Reading a nanobody interface on a Uma2 family endonuclease

The nanobody covers a surface of loops and short strand segments, where aromatic and aliphatic side chains lie among charged ones. This surface belongs to the target, a Uma2 family endonuclease from Alphaproteobacteria. All structures here are modeled, and every effect on binding is a prediction rather than a measurement.

Target sequence: MVEDGMFQDVWNRVELLDGRIVEMAPGSDQHGKTSAELIYLIAAGLRAAGLNAAFGVRTDGTVRIGEYSAPEPDVFVVRNFSGRTYAEASDVALLVEVSISTRADDLKIKMPMYARAGVPEAWLVEPEARLVRIFRDPRPDGSWGHESVVTEGVVAPLFSDRVRVDLAELF

Starting binder: QLQLVESGGGLVQAGGSMRLSCAASRNDNLNLMGWHRQAPGKQRELVAKIFIAVTEYADSVKGRFTISRDNTKNTVYLQMNSLKVEDTAVYYCAAYDNGVDKNYWGQGTQVTVSS

Predicted starting complex, target first:
Amino acid sequence: MVEDGMFQDVWNRVELLDGRIVEMAPGSDQHGKTSAELIYLIAAGLRAAGLNAAFGVRTDGTVRIGEYSAPEPDVFVVRNFSGRTYAEASDVALLVEVSISTRADDLKIKMPMYARAGVPEAWLVEPEARLVRIFRDPRPDGSWGHESVVTEGVVAPLFSDRVRVDLAELF
Amino acid sequence: QLQLVESGGGLVQAGGSMRLSCAASRNDNLNLMGWHRQAPGKQRELVAKIFIAVTEYADSVKGRFTISRDNTKNTVYLQMNSLKVEDTAVYYCAAYDNGVDKNYWGQGTQVTVSS
């Protein structure tokens, strides 16, 4: 097994987006900090609400959307234990992307993809702008029937108003 | 620890066919797998890669080689048809583990195409 520079690494972290194999941009310290805080706040909220057996927070995981898409959202919440290698889009209760300038173009592809897949709710968290964009009511054409922006206070997902993300703690 | 085991290499006449197999010791987070090859005195080059159902090929093998996978056996295949002497190389299976952000390589299998 080659473990050093003799055979250089050929692939970095990748996603499959609408039939294209796409290398992910490196995350910034701000991206990493925001993602970690989201994981903590959501997981703590699940436990406090007594939902931690029914739902799980995922990071570093793939959501399979048919045969041609397999994005890696920054943070997502799955319902029901599936036993599958991938999370299926139908298992996702909430999907969260941390939007920074180096990933903005990929997110323009991903948000309609999530809507077409029937993901019930997606958030774009923008640390530089200190806001959260909320997308609900996914449509088969890739649009979202409801979009809103929260700049202060608390955001809660559709699946539970007791899972609270306080923007003052996030940012 | 991920292990990749290649099989199926050997000697074949030009114009012939051969199928390589690569069995992975696990399949979680192994969305991207593929084959590279290295001919004597040359740089290693990508031959084919597969991400779920999406495939990509080097120009030199398009139309002749087909990559596929069987997730029930954790195995990726390379079907090589219309083989040319230029295809002679050591073929390496590679996998990318998204969960730990690492590349893994098999030990390689020799393919020799005689004229």

Residues are numbered sequentially along each chain, not by an antibody scheme. Each variant is compared with the parent, the best design so far, and all edits are in the binder.

Q: What does Asn29Ser, in CDR1, do to binding?

A: Predicted binding is essentially unchanged, and the parent stays. Asparagine only grazes target Thr85, and serine finds no lasting partner, so there seems to be little to lose by shortening it.

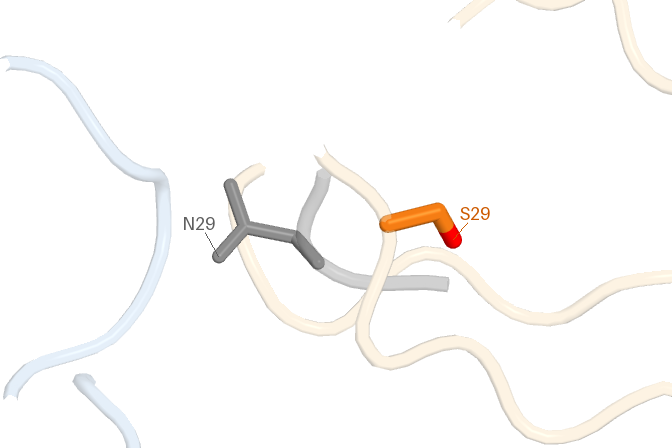
Asn29Ser with the old binder overlaid on the new pose, the old side chain gray and the new orange; target residues, blue in close-ups, are too distant to appear here. The close-ups each come from a single predicted structure, whose polar contacts are dashed; some don't hold up in repeat predictions, and the text doesn't count them.

Q: How does Asn98Asp, in CDR3, fare?

A: Predicted affinity decreases, so Asn98 stays. Its amide rests against target Glu72 and hydrogen-bonds to it. The variant yields no reliable pose, but a plausible explanation is that aspartate replaces a hydrogen-bond donor with a negative charge beside another carboxylate.

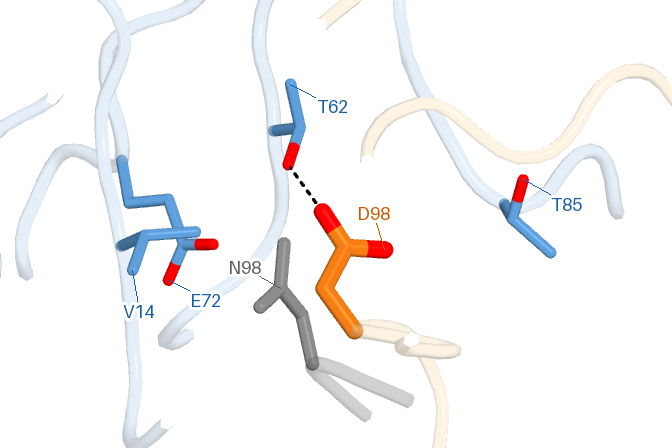
Asn98Asp with target Val14, Thr62, Glu72 and Thr85.

Q: What follows from reversing a CDR3 charge with Asp101Arg?

A: The edit is predicted to boost binding and is carried forward. Aspartate merely brushes target Asn12 and Arg13, whereas the longer, positive arginine forms salt bridges with target Asp60 and Glu72. These apparently outweigh the like charge of Arg13, against which it lies. Binder Asn98 also gains a hydrogen bond to the backbone of target Val14.

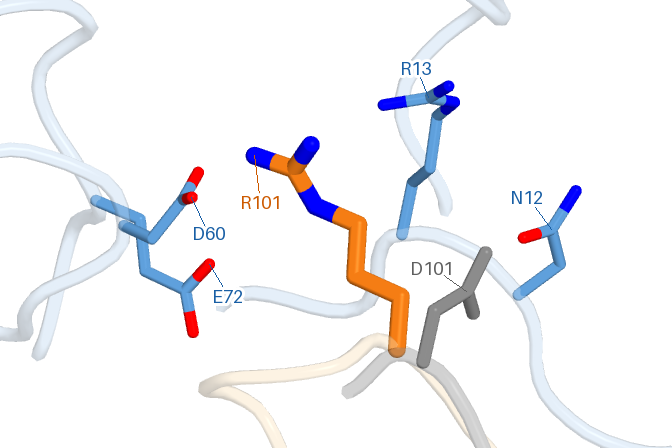
Asp101Arg with target Asn12, Arg13, Asp60 and Glu72.

Q: What is the effect of Tyr96Glu, also in CDR3?

A: Predicted affinity decreases sharply, and Tyr96 is retained. Tyrosine contacts target Trp11, Asn12 and Val14 and hydrogen-bonds to the Arg13 backbone. The variant cannot be placed with confidence, but trading a broad ring for a charge probably suits this largely nonpolar patch poorly.

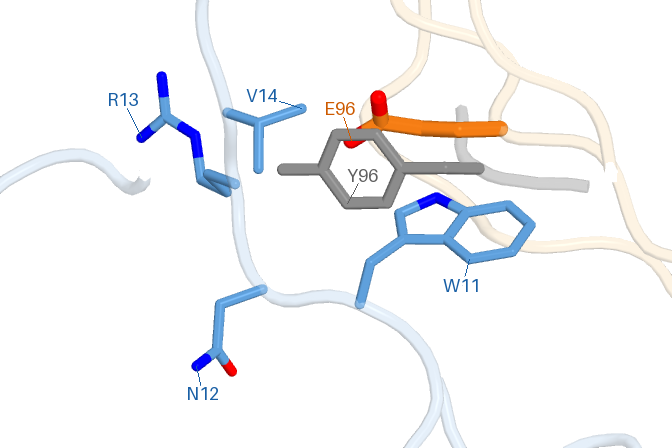
Tyr96Glu with target Trp11, Asn12, Arg13 and Val14.

Q: What happens when Arg101Gly removes a CDR3 side chain?

A: Predicted binding is reduced, so arginine stays. Glycine keeps only a faint contact with target Arg13. The salt bridges to target Asp60 and Glu72 vanish, supporting the idea that they underlie arginine's advantage.

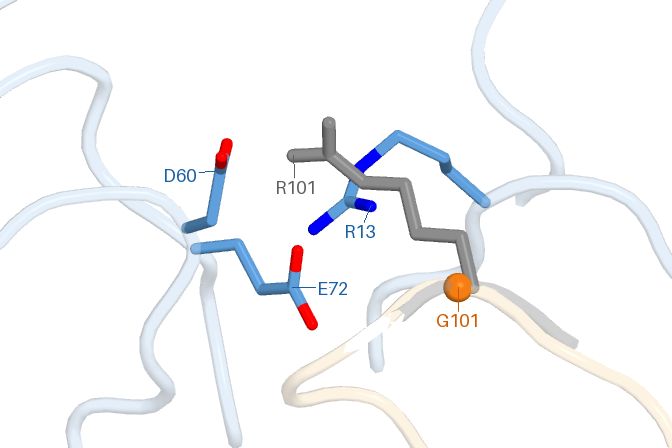
Arg101Gly with target Arg13, Asp60 and Glu72.

Q: And Arg101Lys at the same position?

A: The calculation has no clear preference, and the parent stands. Lysine keeps the salt bridge to target Glu72 while giving up both the Asp60 bridge and the contact with positively charged Arg13. One well-placed charge pair may be enough.

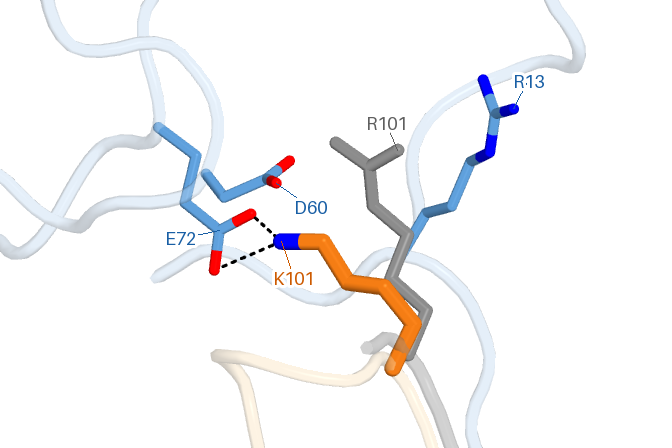
Arg101Lys with target Arg13, Asp60 and Glu72.

Q: How does CDR2 respond to Lys49Tyr?

A: The edit is strongly disfavored by the calculation and is dropped. Lysine lies against target Trp11 and Ile21, presumably using its flexible hydrocarbon stem. A rigid ring may be too bulky there, though the variant gives no trustworthy pose to confirm this.

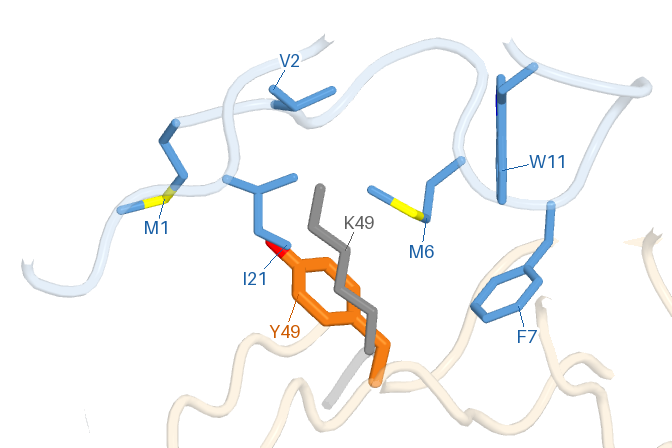
Lys49Tyr with target residues including Met6, Phe7, Trp11 and Ile21.

Q: Does moving a side-chain branch, with Ile52Leu in CDR2, matter?

A: Predicted affinity increases, and Leu52 joins the parent. Both isomers touch target Leu16 and Arg64, but leucine also reaches Glu67. Next door, binder Ala53 gains a backbone-to-backbone hydrogen bond with target Glu67 and settles against it and Tyr68. Moving the branch away from the backbone may let the two loops fit more closely.

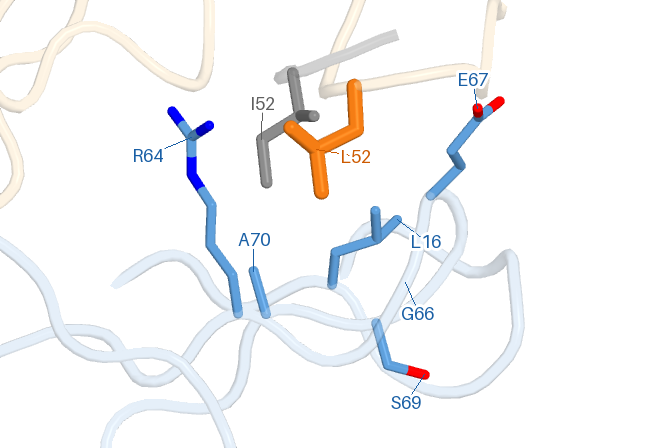
Ile52Leu with target residues including Leu16, Arg64 and Glu67.

Q: What comes of pairing Asn31Leu in CDR1 with Asn98Gln in CDR3?

A: Predicted binding is improved, and both edits are kept. Asn31 hardly reaches target Thr62, whereas leucine offers a nonpolar surface to target Tyr86. The longer Gln98 preserves the hydrogen bond to the target's Val14 backbone, adds one to Thr62 and also meets Tyr86, as binder Asn29 now does. Covering this ring may help, but neither edit can be credited alone.

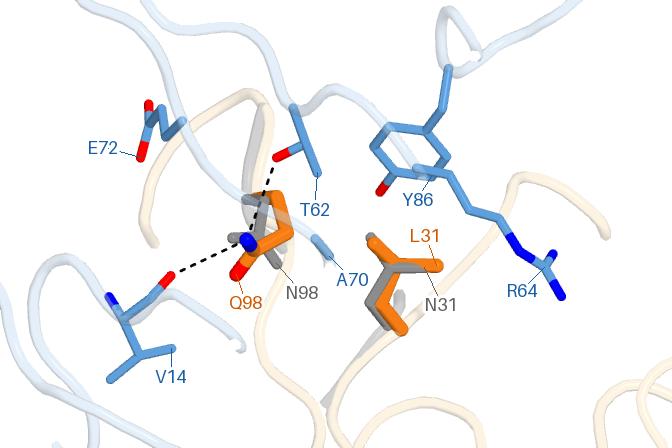
Asn31Leu and Asn98Gln with target residues including Val14, Thr62 and Tyr86.

Q: What about Val54Asn in CDR2 together with Arg101Tyr in CDR3?

A: The pair is predicted to diminish binding greatly, and neither edit is kept. Valine contacts target Leu16, Gly19, Ile21 and Tyr68, while polar asparagine retains only the first two. Tyrosine hydrogen-bonds to target Arg13, Glu72 and the Asp60 backbone but cannot form salt bridges. Lost nonpolar contact and lost charge could both contribute.

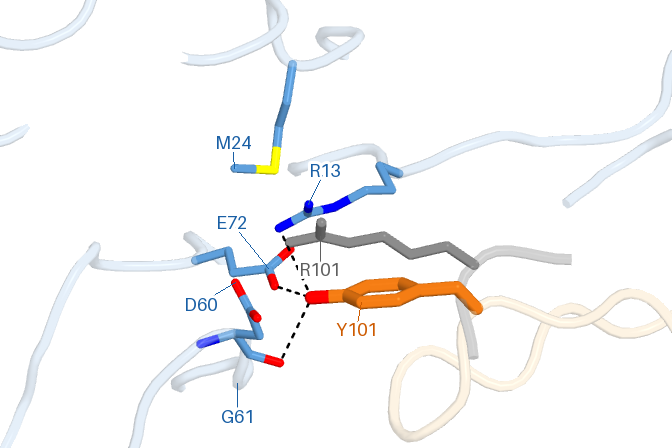
Arg101Tyr with target residues including Arg13, Asp60 and Glu72.

Q: How does Val54Ile in CDR2 fare alongside Gln98Ser in CDR3?

A: Predicted affinity decreases, leaving the parent in place. Isoleucine touches the same target residues as valine. Serine keeps the hydrogen bond to target Thr62 but loses the one to the Val14 backbone, along with the Tyr86 contact. This points toward serine's short reach, although the two edits are not separated.

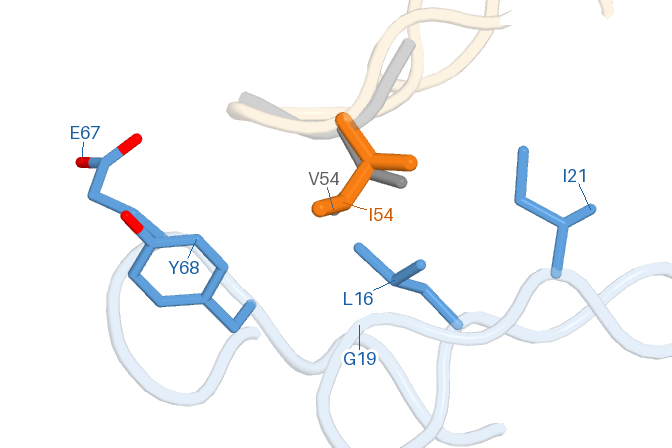
Val54Ile with target Leu16, Gly19, Ile21, Glu67 and Tyr68.

Q: Back in CDR1, what does Asn29Val do?

A: Predicted binding stays about level, and Asn29 remains. Valine no longer leans on target Tyr86, but it keeps the Thr85 contact and the hydrogen bond from its own backbone to Tyr86. That bond needs no particular side chain, which may explain the tolerance.

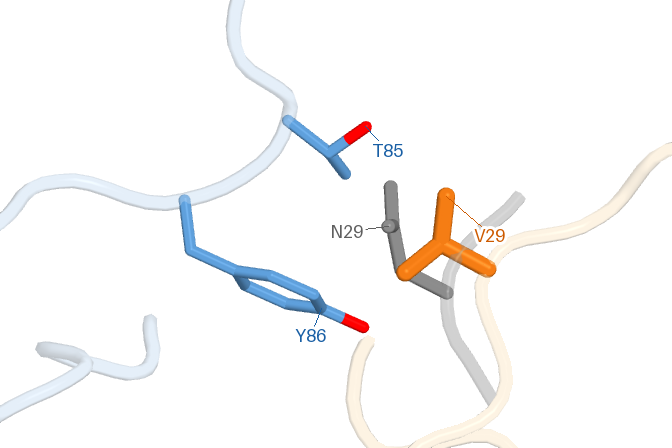
Asn29Val with target Thr85 and Tyr86.

Q: What if Leu52Asn puts an amide in CDR2?

A: The calculation disfavors it, so leucine stays. Asparagine still touches target Leu16 and Glu67 but loses Arg64, and binder Ala53 loses its backbone bond to target Glu67 and its Tyr68 contact. New framework contacts with target Phe7 apparently fail to compensate. Leucine's shape again seems to help seat this loop.

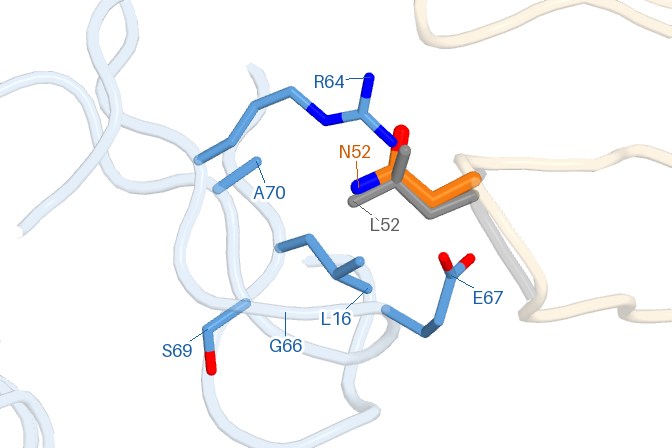
Leu52Asn with target residues including Leu16, Arg64 and Glu67.

Q: What does Arg101Tyr do on its own?

A: Predicted binding is reduced, and arginine is retained. Hydrogen bonds to target Arg13, Glu72 and the Asp60 backbone seem an incomplete substitute for salt bridges. The loss is smaller than when Val54Asn accompanies this edit, suggesting that asparagine there carries its own cost.

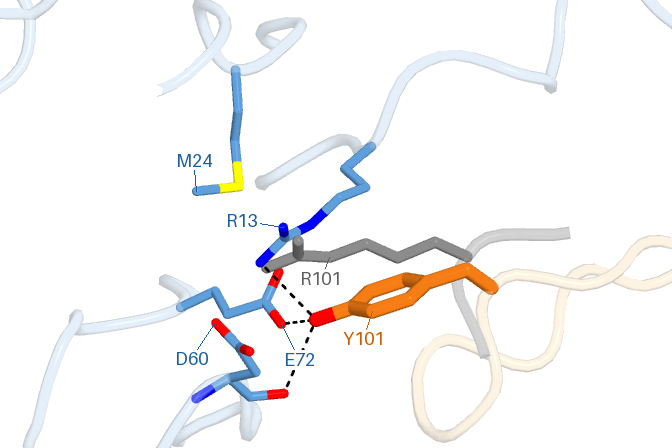
Arg101Tyr with target Arg13, Met24, Asp60 and Glu72.

Q: How does Arg101Lys fare now that the parent carries Leu31, Leu52 and Gln98?

A: Predicted affinity is again about the same, so Arg101 stays. Lysine gives up target Asp60 and Arg13 but holds the salt bridge to Glu72. Set beside glycine and tyrosine, this suggests that a long, positive side chain matters more than having many partners.

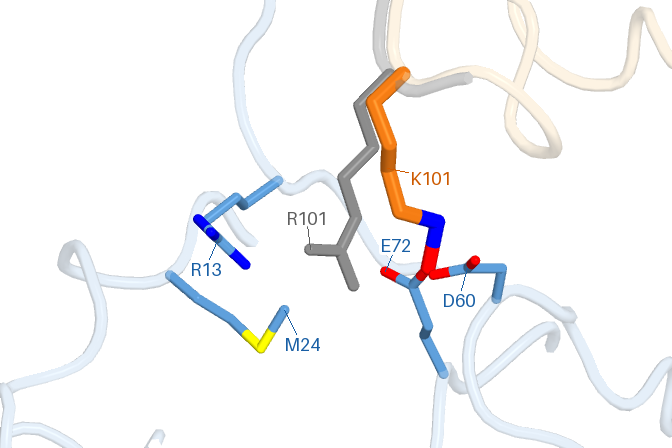
Arg101Lys with target Arg13, Met24, Asp60 and Glu72.

Q: What is the effect of Lys49Leu in CDR2?

A: Predicted binding is effectively unchanged, and the parent is kept. Leucine covers target Trp11 and Ile21 as lysine does, although some contacts elsewhere lapse, including that of binder Phe51 with target Val14. Given the tyrosine result, this position appears to suit an aliphatic chain, with the charge optional.

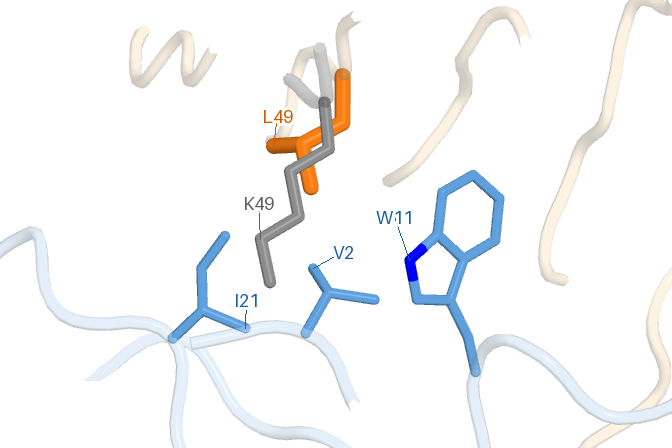
Lys49Leu with target Val2, Trp11 and Ile21.

The best design overall carries Asn31Leu, Ile52Leu, Asn98Gln and Asp101Arg, and its predicted binding is greatly improved over the start, with a confidently modeled interface.

Final binder: QLQLVESGGGLVQAGGSMRLSCAASRNDNLLLMGWHRQAPGKQRELVAKIFLAVTEYADSVKGRFTISRDNTKNTVYLQMNSLKVEDTAVYYCAAYDQGVRKNYWGQGTQVTVSS

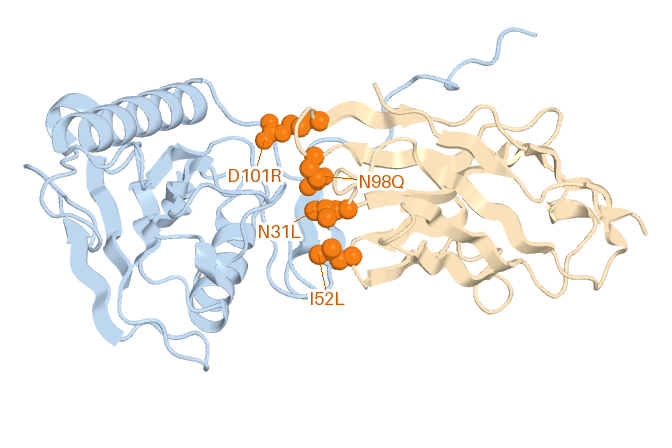
The whole final complex, with the target pale blue, the binder pale orange and the side chains that differ from the start as orange spheres.

Against this target, the predictions favor well-fitted nonpolar contacts combined with a positive charge at the acidic patch. In CDR3, they favor Tyr96 against target Trp11 and Val14, and arginine or lysine at binder position 101 to pair with target Glu72. Binder Gln98 and Leu31 are favored as a pair around target Tyr86, with the amide hydrogen-bonding to Thr62 and the Val14 backbone.

In CDR2, the models favor Leu52 beside target Leu16, Arg64 and Glu67, an aliphatic chain at position 49 against target Trp11 and Ile21, and probably a small nonpolar residue such as valine at 54. Binder Phe51 also lies across the target's strands, though no variant tests it, while position 29 tolerates serine or valine.

The predictions argue against acidic residues at binder positions 96, 98 and 101, a neutral glycine or tyrosine at 101, a bulky ring at 49, and a polar amide at 52 or, less certainly, at 54.